Mutating a nanobody against an FeS cluster biogenesis protein

The target was the FeS cluster biogenesis domain-containing protein from Cytophagia: MSNTGAPVRFTESAKANLLPLVHDGKMPEPFIRVGMKGGTCGGTYVLGFDSKTEFDEEYLIDEIPLLIDRRQLLFVLGTEIDFEARANGFYLHKPSTL

The starting nanobody, numbered sequentially along its chain, was: QVQLQESGGGLVQPGGSLRLSCAASGLISRINAMGWFRQAPGKEREFVAMISSIFGRIDYADSVKGRFTISRDNGKNTVYLQMDSLKPEDTAVYYCAATTNFLLGSDEEEDYDSWGQGTQVTVSS

Predicted starting complex, target first:
Amino acid sequence: MSNTGAPVRFTESAKANLLPLVHDGKMPEPFIRVGMKGGTCGGTYVLGFDSKTEFDEEYLIDEIPLLIDRRQLLFVLGTEIDFEARANGFYLHKPSTL
Amino acid sequence: QVQLQESGGGLVQPGGSLRLSCAASGLISRINAMGWFRQAPGKEREFVAMISSIFGRIDYADSVKGRFTISRDNGKNTVYLQMDSLKPEDTAVYYCAATTNFLLGSDEEEDYDSWGQGTQVTVSS
Repeated sequence: MSNTGAPVRFTESAKANLLPLVHDGKMPEPFIRVGMKGGTCGGTYVLGFDSKTEFDEEYLIDEIPLLIDRRQLLFVLGTEIDFEARANGFYLHKPSTL
Repeated sequence: QVQLQESGGGLVQPGGSLRLSCAASGLISRINAMGWFRQAPGKEREFVAMISSIFGRIDYADSVKGRFTISRDNGKNTVYLQMDSLKPEDTAVYYCAATTNFLLGSDEEEDYDSWGQGTQVTVSS
């Protein structure tokens, strides 16, 4: 909702689990990367700590510093980053069309 | 850019114990989780256990729950697998693995970016 125009969005639960790392200076790398591995059509999503490269676009979304490789942007555009407390881990979902 | 070195494998009788170690070096600041996989002769590599220190997650394959314990050494980037009540079915090459990815699915080998060379565990009388 507050992220209109942003390439990805965070749920409230994802923010609750990421913002403490950001605010306390506890991120092991300066950014969180959203991307893909294993090819553009058959790849899997990745979410991890990383540093900026020449191909990356920087974003600041809900105070979270984020990187997306420009070459992968269309494949991650519109995804939602969520946290599942039962599994104590993150998911990345494509939003529903309608 | 992450190097992993396993140690602690060997020959042990059924019911015995072994402790595997995996030391990580290189660009270790990016590691979210470390874990263990194993491969028996003629079988596919299978998940054994994982630990994520940043998000506090530990998971085990059903076949080893209650017998194996994964842990890590604070500040040394070393992960241990304590293997108790060993069975002949546990005979395999055990691989350490690490991932920078913190999405769910850590029991899938495709999510792991770095791999050790393996250490043999043999459970035989």

Nothing was measured experimentally; all structures and binding effects are computational predictions.

The first candidate was p.Leu104Phe in CDR3, where leucine lay against target Ala87, Gly89 and Tyr91 and shared a backbone hydrogen bond with Phe90. It was predicted to bind more loosely than the starting design. The complex could not be modelled reliably, but a rigid ring may fit this strand surface poorly.

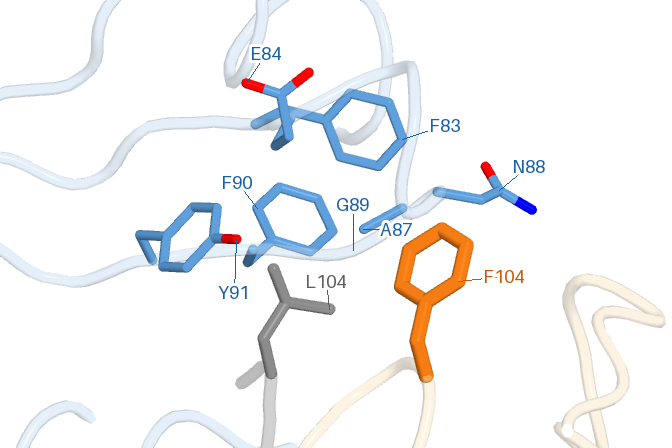
Binder p.Leu104Phe overlaid on the earlier pose, with the old side chain gray, the new one orange, and target residues including Ala87, Gly89 and Tyr91 blue. In every panel, a dashed line is a polar contact in that particular model; a bond that most other predictions lack is treated as absent in the text.

In CDR2, p.Ile54Met replaced an isoleucine touching target Phe49. When it was introduced, predicted binding weakened. The new contacts were uncertain; flexible methionine perhaps sat less steadily against the ring than beta-branched isoleucine.

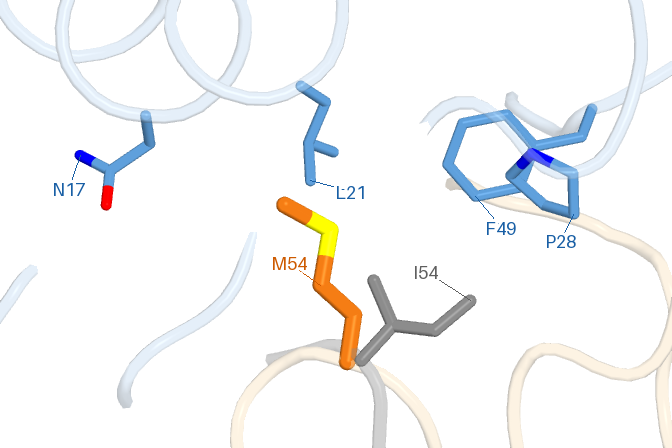
Binder p.Ile54Met overlaid on the earlier pose, near target Leu21, Pro28 and Phe49.

Binder Asn101 contacted target Val46 and hydrogen-bonded to the Leu47 backbone. Given p.Asn101Tyr, the nanobody was expected to bind worse. No dependable arrangement emerged, though tyrosine probably could not reproduce the small amide's bond to the strand.

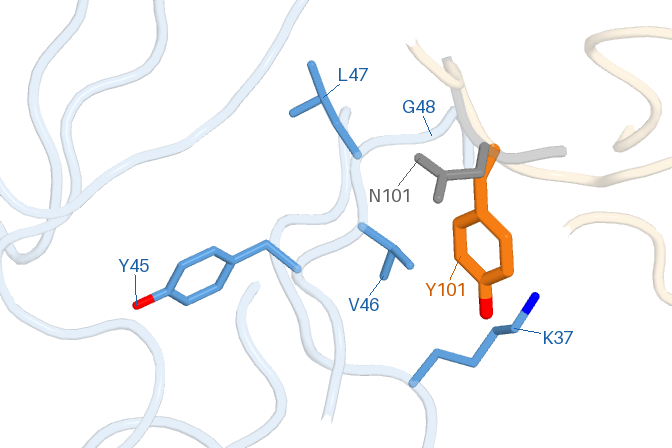
Binder p.Asn101Tyr beside target Tyr45, Val46 and Leu47.

The mutation p.Leu104Arg returned to the leucine beside target Gly89 and Tyr91. It shifted predicted binding unfavorably. The geometry was unresolved, but a long, charged side chain seemed a poor substitute for compact hydrophobic contact.

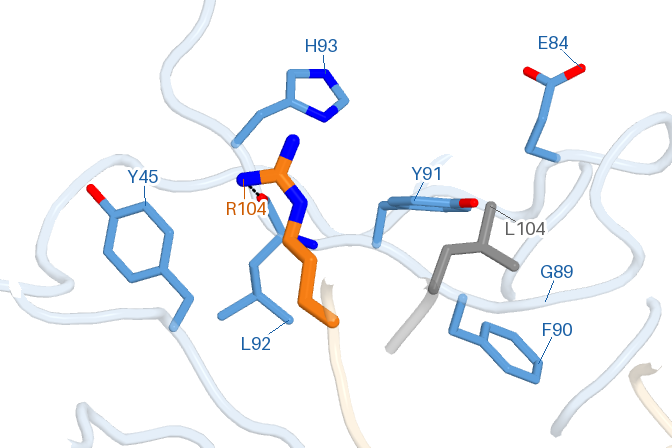
Binder p.Leu104Arg near target Glu84, Gly89 and Tyr91.

Next came p.Ile54Leu+p.Phe102Tyr+p.Glu110His. Binder Ile54 touched target Phe49, Phe102 lay against target Leu47, Gly48, Phe49 and Phe90, and Glu110 grazed target Lys37. Predicted binding deteriorated. An added hydroxyl might be unwelcome in that nonpolar patch, but with simultaneous mutations and no trustworthy structure, the cause stayed open.

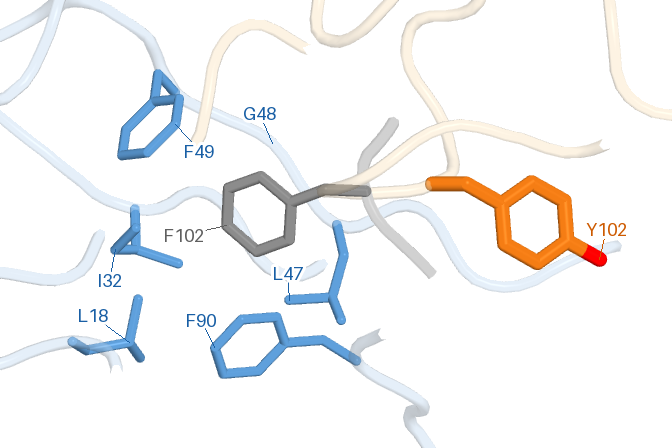
Binder p.Phe102Tyr among target Leu47, Phe49 and Phe90.

The mutation p.Leu103Tyr replaced a leucine that spanned two target strands, touching Tyr45 through Leu47 and Phe90 through Leu92. The change seemed to hurt predicted binding. The new contacts could not be assigned, although the larger ring may have crowded the site.

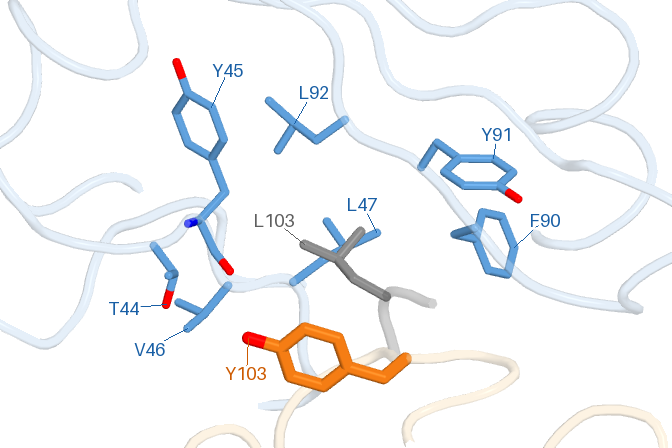
Binder p.Leu103Tyr overlaid on the earlier pose, near target Tyr45, Leu47 and Leu92.

The candidate p.Asn101Gly removed the side chain that met target Val46 and the Leu47 backbone. It was a looser predicted binder than the running best, still the starting design. Its placement was uncertain, but losses with both glycine and tyrosine suggested that asparagine's size and hydrogen bonding mattered.

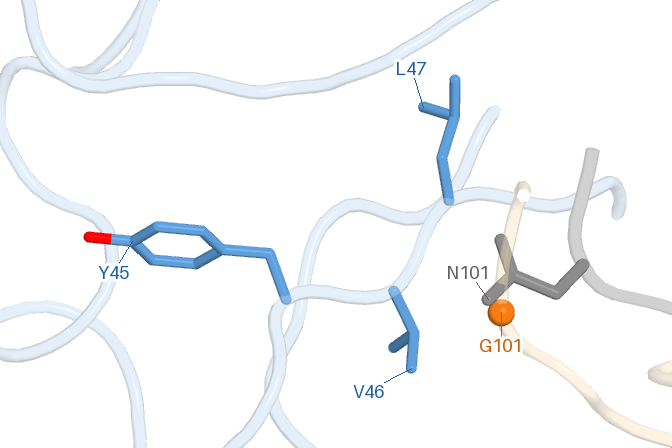
Binder p.Asn101Gly beside target Tyr45, Val46 and Leu47.

When p.Glu110Ile replaced the glutamate that brushed target Lys37, predicted binding was essentially unchanged, and the mutation was not kept. The binder's Ile110 backbone hydrogen-bonded to that lysine, while its Asp113 lost a salt bridge to it. The two effects may have cancelled.

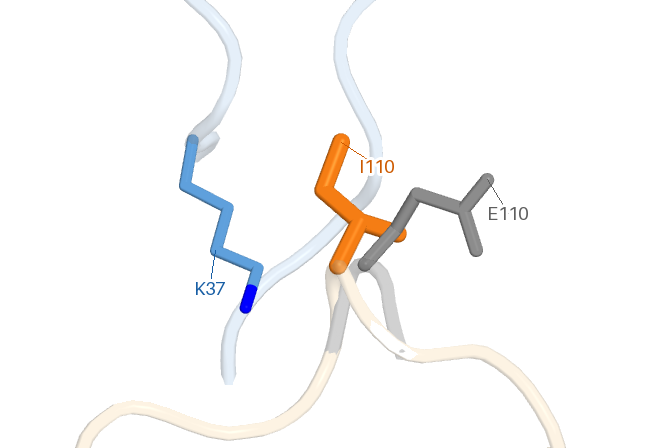
Binder p.Glu110Ile beside target Lys37.

In CDR2, Phe55 touched target Leu21 and Phe90, and its backbone hydrogen-bonded to target Asn88. Given p.Phe55Trp, the nanobody was expected to bind better, and it became the running best. Tryptophan kept those contacts, reached target Asn17, Leu18, Phe49 and Phe83, and hydrogen-bonded to the Asn17 backbone. Binder Ile54 also gained contact with target Leu21. The indole probably filled the hydrophobic space between helix and strands more completely, with its NH providing a polar anchor.

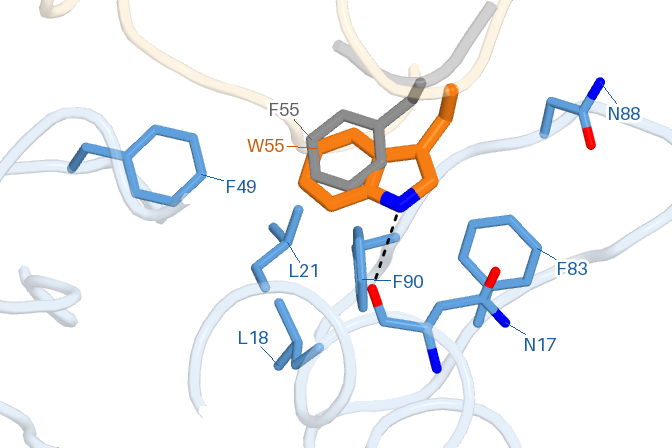
Binder p.Phe55Trp among target Asn17, Leu18, Leu21, Phe83 and Phe90.

In p.Arg30Lys+p.Ser53Phe+p.Thr100Met, the old CDR1 arginine formed salt bridges with target Glu29 and Asp50, the CDR2 serine had no lasting contact, and the CDR3 threonine skimmed target Leu47 through Phe49. The combination shifted predicted binding favorably and was carried forward. Binder Lys30 still touched target Glu29 but bridged only to Asp50, binder Phe53 found no steady partner, and Met100 settled against target Val46, Gly48 and Asp50. Methionine's longer reach was a plausible contributor, although none of the three mutations was tested alone.

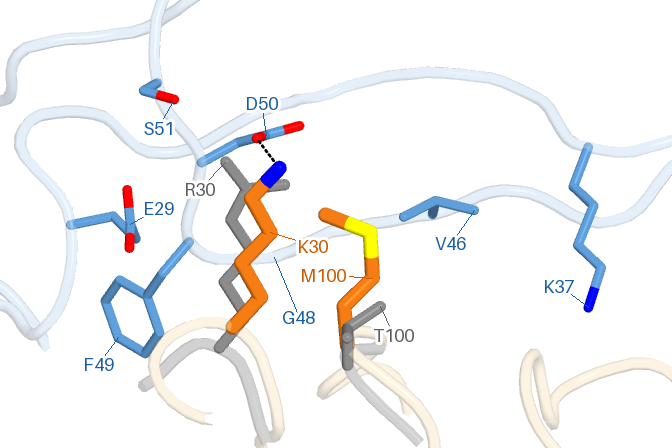
Binder p.Arg30Lys+p.Thr100Met near target Glu29, Val46, Gly48 and Asp50.

The candidate p.Met100Thr+p.Asn101Arg+p.Phe102Val altered the CDR3 stretch running along target Tyr45 to Asp50, including the asparagine now bonded to the Tyr45 and Leu47 backbones. Predicted binding deteriorated sharply. No reliable complex emerged; lost hydrophobic bulk and the missing amide could both have contributed.

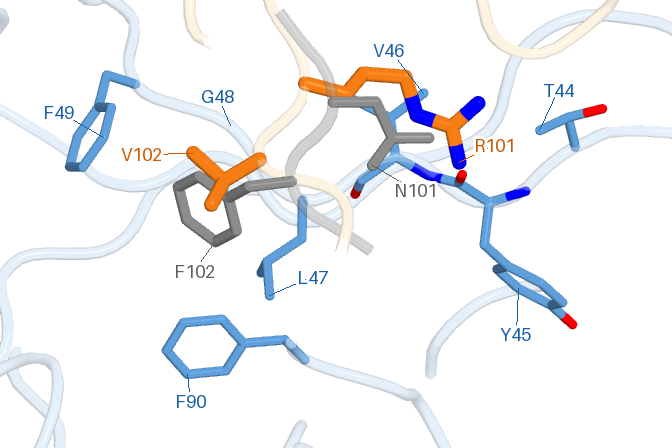
Binder p.Asn101Arg+p.Phe102Val overlaid on the earlier pose, near target Val46, Leu47 and Phe49.

In CDR1, Ala33 had no persistent contact with the target. The p.Ala33Ile change seemed to help predicted binding and was retained. Isoleucine made no such contact either, so the interface did not explain the gain; it may have supported the binder's loops internally.

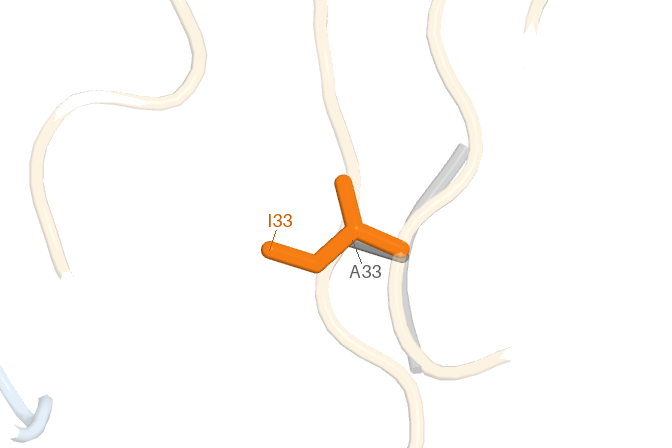
Binder p.Ala33Ile, with no target residue close enough to draw.

The mutation p.Trp55Thr replaced the indole lying among target Leu18, Leu21, Phe49, Phe83 and Phe90. The result was predicted to bind more loosely than the running best. Threonine hydrogen-bonded to target Asn88 and touched Phe90 but no longer reached the helix. Binder Ile54 lost target Leu21 and Pro28, and binder Leu104 lost target Tyr91, although binder Arg57 picked up target Ala87. The small polar side chain probably left the hydrophobic space underfilled.

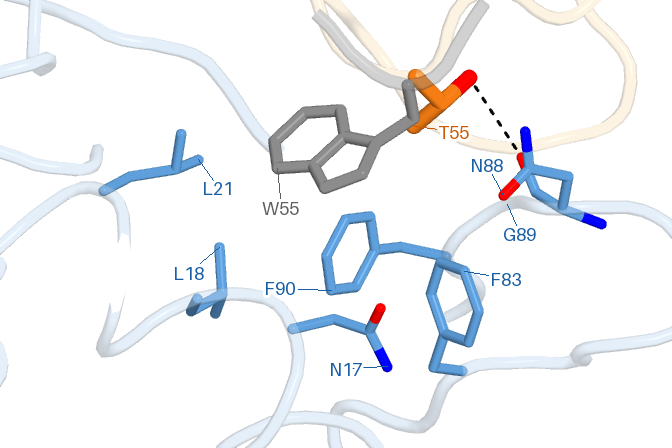
Binder p.Trp55Thr near target Leu21, Asn88 and Phe90.

In CDR1, p.Asn32Leu replaced an asparagine resting against target Phe49. When it was introduced, predicted binding weakened greatly. Leucine still touched that ring, but binder Met100 lost target Gly48 and Asp50, while binder Trp55 and Arg57 gained packing against target Asn17 and Asn88, respectively. The leucine may have disturbed the seating of CDR3, though these shifts hardly accounted for so large a loss.

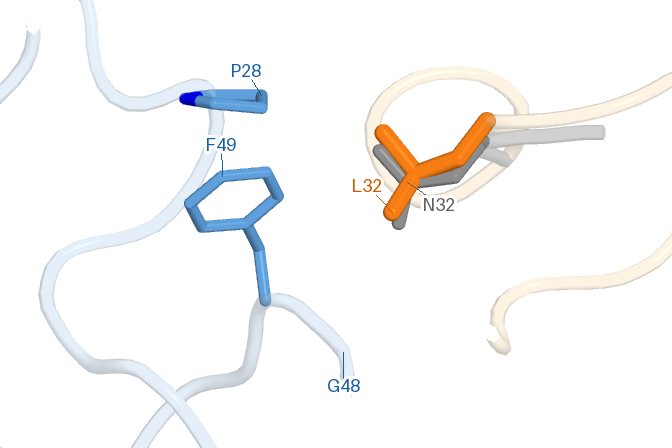
Binder p.Asn32Leu near target Pro28, Gly48 and Phe49.

The candidate p.Leu103Phe revisited the leucine bridging the target strands that carry Leu47 and Phe90. With this mutation, the nanobody was expected to bind far worse. Phenylalanine kept most of leucine's partners, but both it and binder Leu104 lost their packing against target Phe90. A new hydrogen bond from binder Arg57 to the target Ala87 backbone apparently did not compensate. As with tyrosine, the ring was probably too bulky to sit as leucine had.

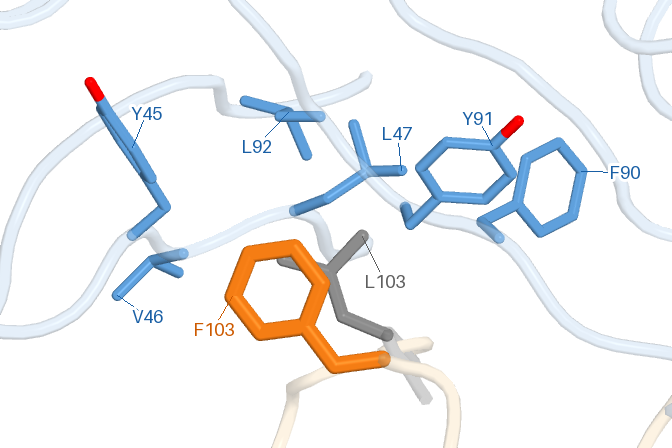
Binder p.Leu103Phe among target Tyr45, Leu47, Phe90 and Leu92.

Binder Phe102 covered target Leu47, Gly48, Phe49 and Phe90 and paired backbone to backbone with Leu47. Placed in the running best, p.Phe102Thr shifted predicted binding very unfavorably. The new arrangement was too uncertain to read, but threonine, like valine earlier, was probably too short to cover that nonpolar patch.

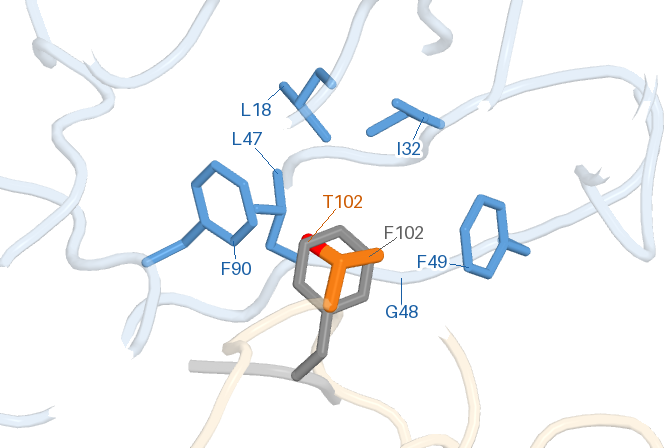
Binder p.Phe102Thr near target Leu47, Phe49 and Phe90.

In p.Leu103Met+p.Leu104Ile+p.Tyr112His, the two old leucines lay across the target strands around Leu47 and Phe90, and the tyrosine's backbone hydrogen-bonded to target Lys37. Predicted binding deteriorated markedly. Methionine and isoleucine kept the leucines' partners, with isoleucine adding target Glu84, while histidine only grazed the lysine. Altered side-chain shape or the lost hydrogen bond might have mattered, but the contacts did not explain the size of the drop or single out a mutation.

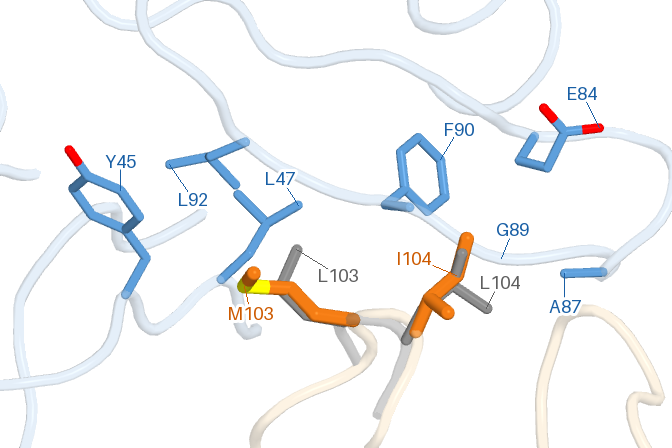
Binder p.Leu103Met+p.Leu104Ile near target Tyr45, Leu47, Glu84 and Phe90.

The mutation p.Ser106Gln lengthened a CDR3 residue that had no steady partner on the target. The change seemed to help predicted binding and was kept. Glutamine made no lasting contact either, and binder Leu104 lost its contact with target Tyr91, so the interface offered no explanation for the gain.

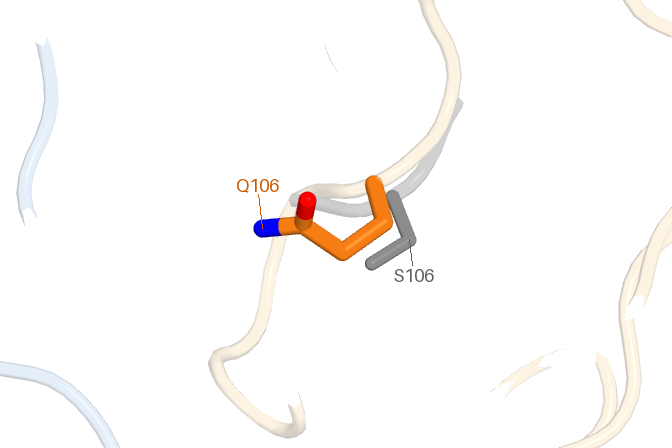
Binder p.Ser106Gln, with no target residue near enough to be shown.

The best design overall carried p.Arg30Lys+p.Ala33Ile+p.Ser53Phe+p.Phe55Trp+p.Thr100Met+p.Ser106Gln. It was predicted to bind far better than the starting nanobody, with a confidently modelled interface. Its sequence was: QVQLQESGGGLVQPGGSLRLSCAASGLISKINIMGWFRQAPGKEREFVAMISFIWGRIDYADSVKGRFTISRDNGKNTVYLQMDSLKPEDTAVYYCAATMNFLLGQDEEEDYDSWGQGTQVTVSS

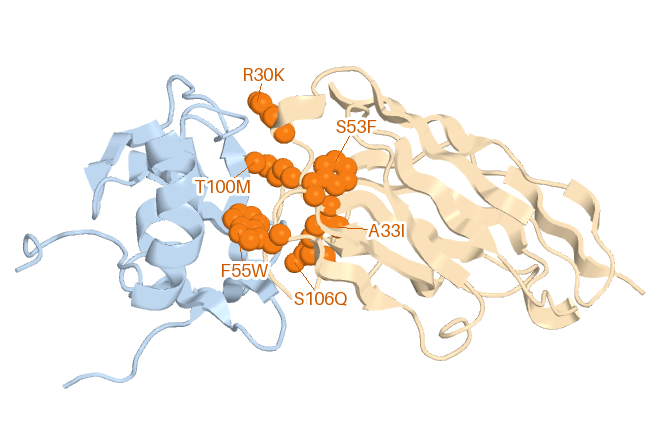
The whole final complex, with the target pale blue, the binder pale orange, and side chains that differ from the start as orange spheres.

The predictions favored a binder that laid CDR3 positions 100 to 104 along the target's strands, with backbone hydrogen bonds to target Leu47 and Phe90. That stretch did best with a small hydrogen-bonding amide at 101, a plain phenyl ring at 102 and leucines at 103 and 104. In CDR2, the predictions favored isoleucine at 54 and a large aromatic at 55, where tryptophan reached the target helix and bonded to its backbone. Around this core, the best design kept Asn32 against target Phe49 and paired charges, binder Lys30 with target Asp50 and binder Asp113 with target Lys37. Binder Lys30, Phe53 and Met100 were favored only as a group, while Ile33 and Gln106 helped without steady target contact. The changes to avoid, by these predictions, were aromatic rings at binder positions 103 and 104, arginine at 104, small side chains at 55 and 102, methionine at 54, leucine at 32, and any of the tested replacements for Asn101.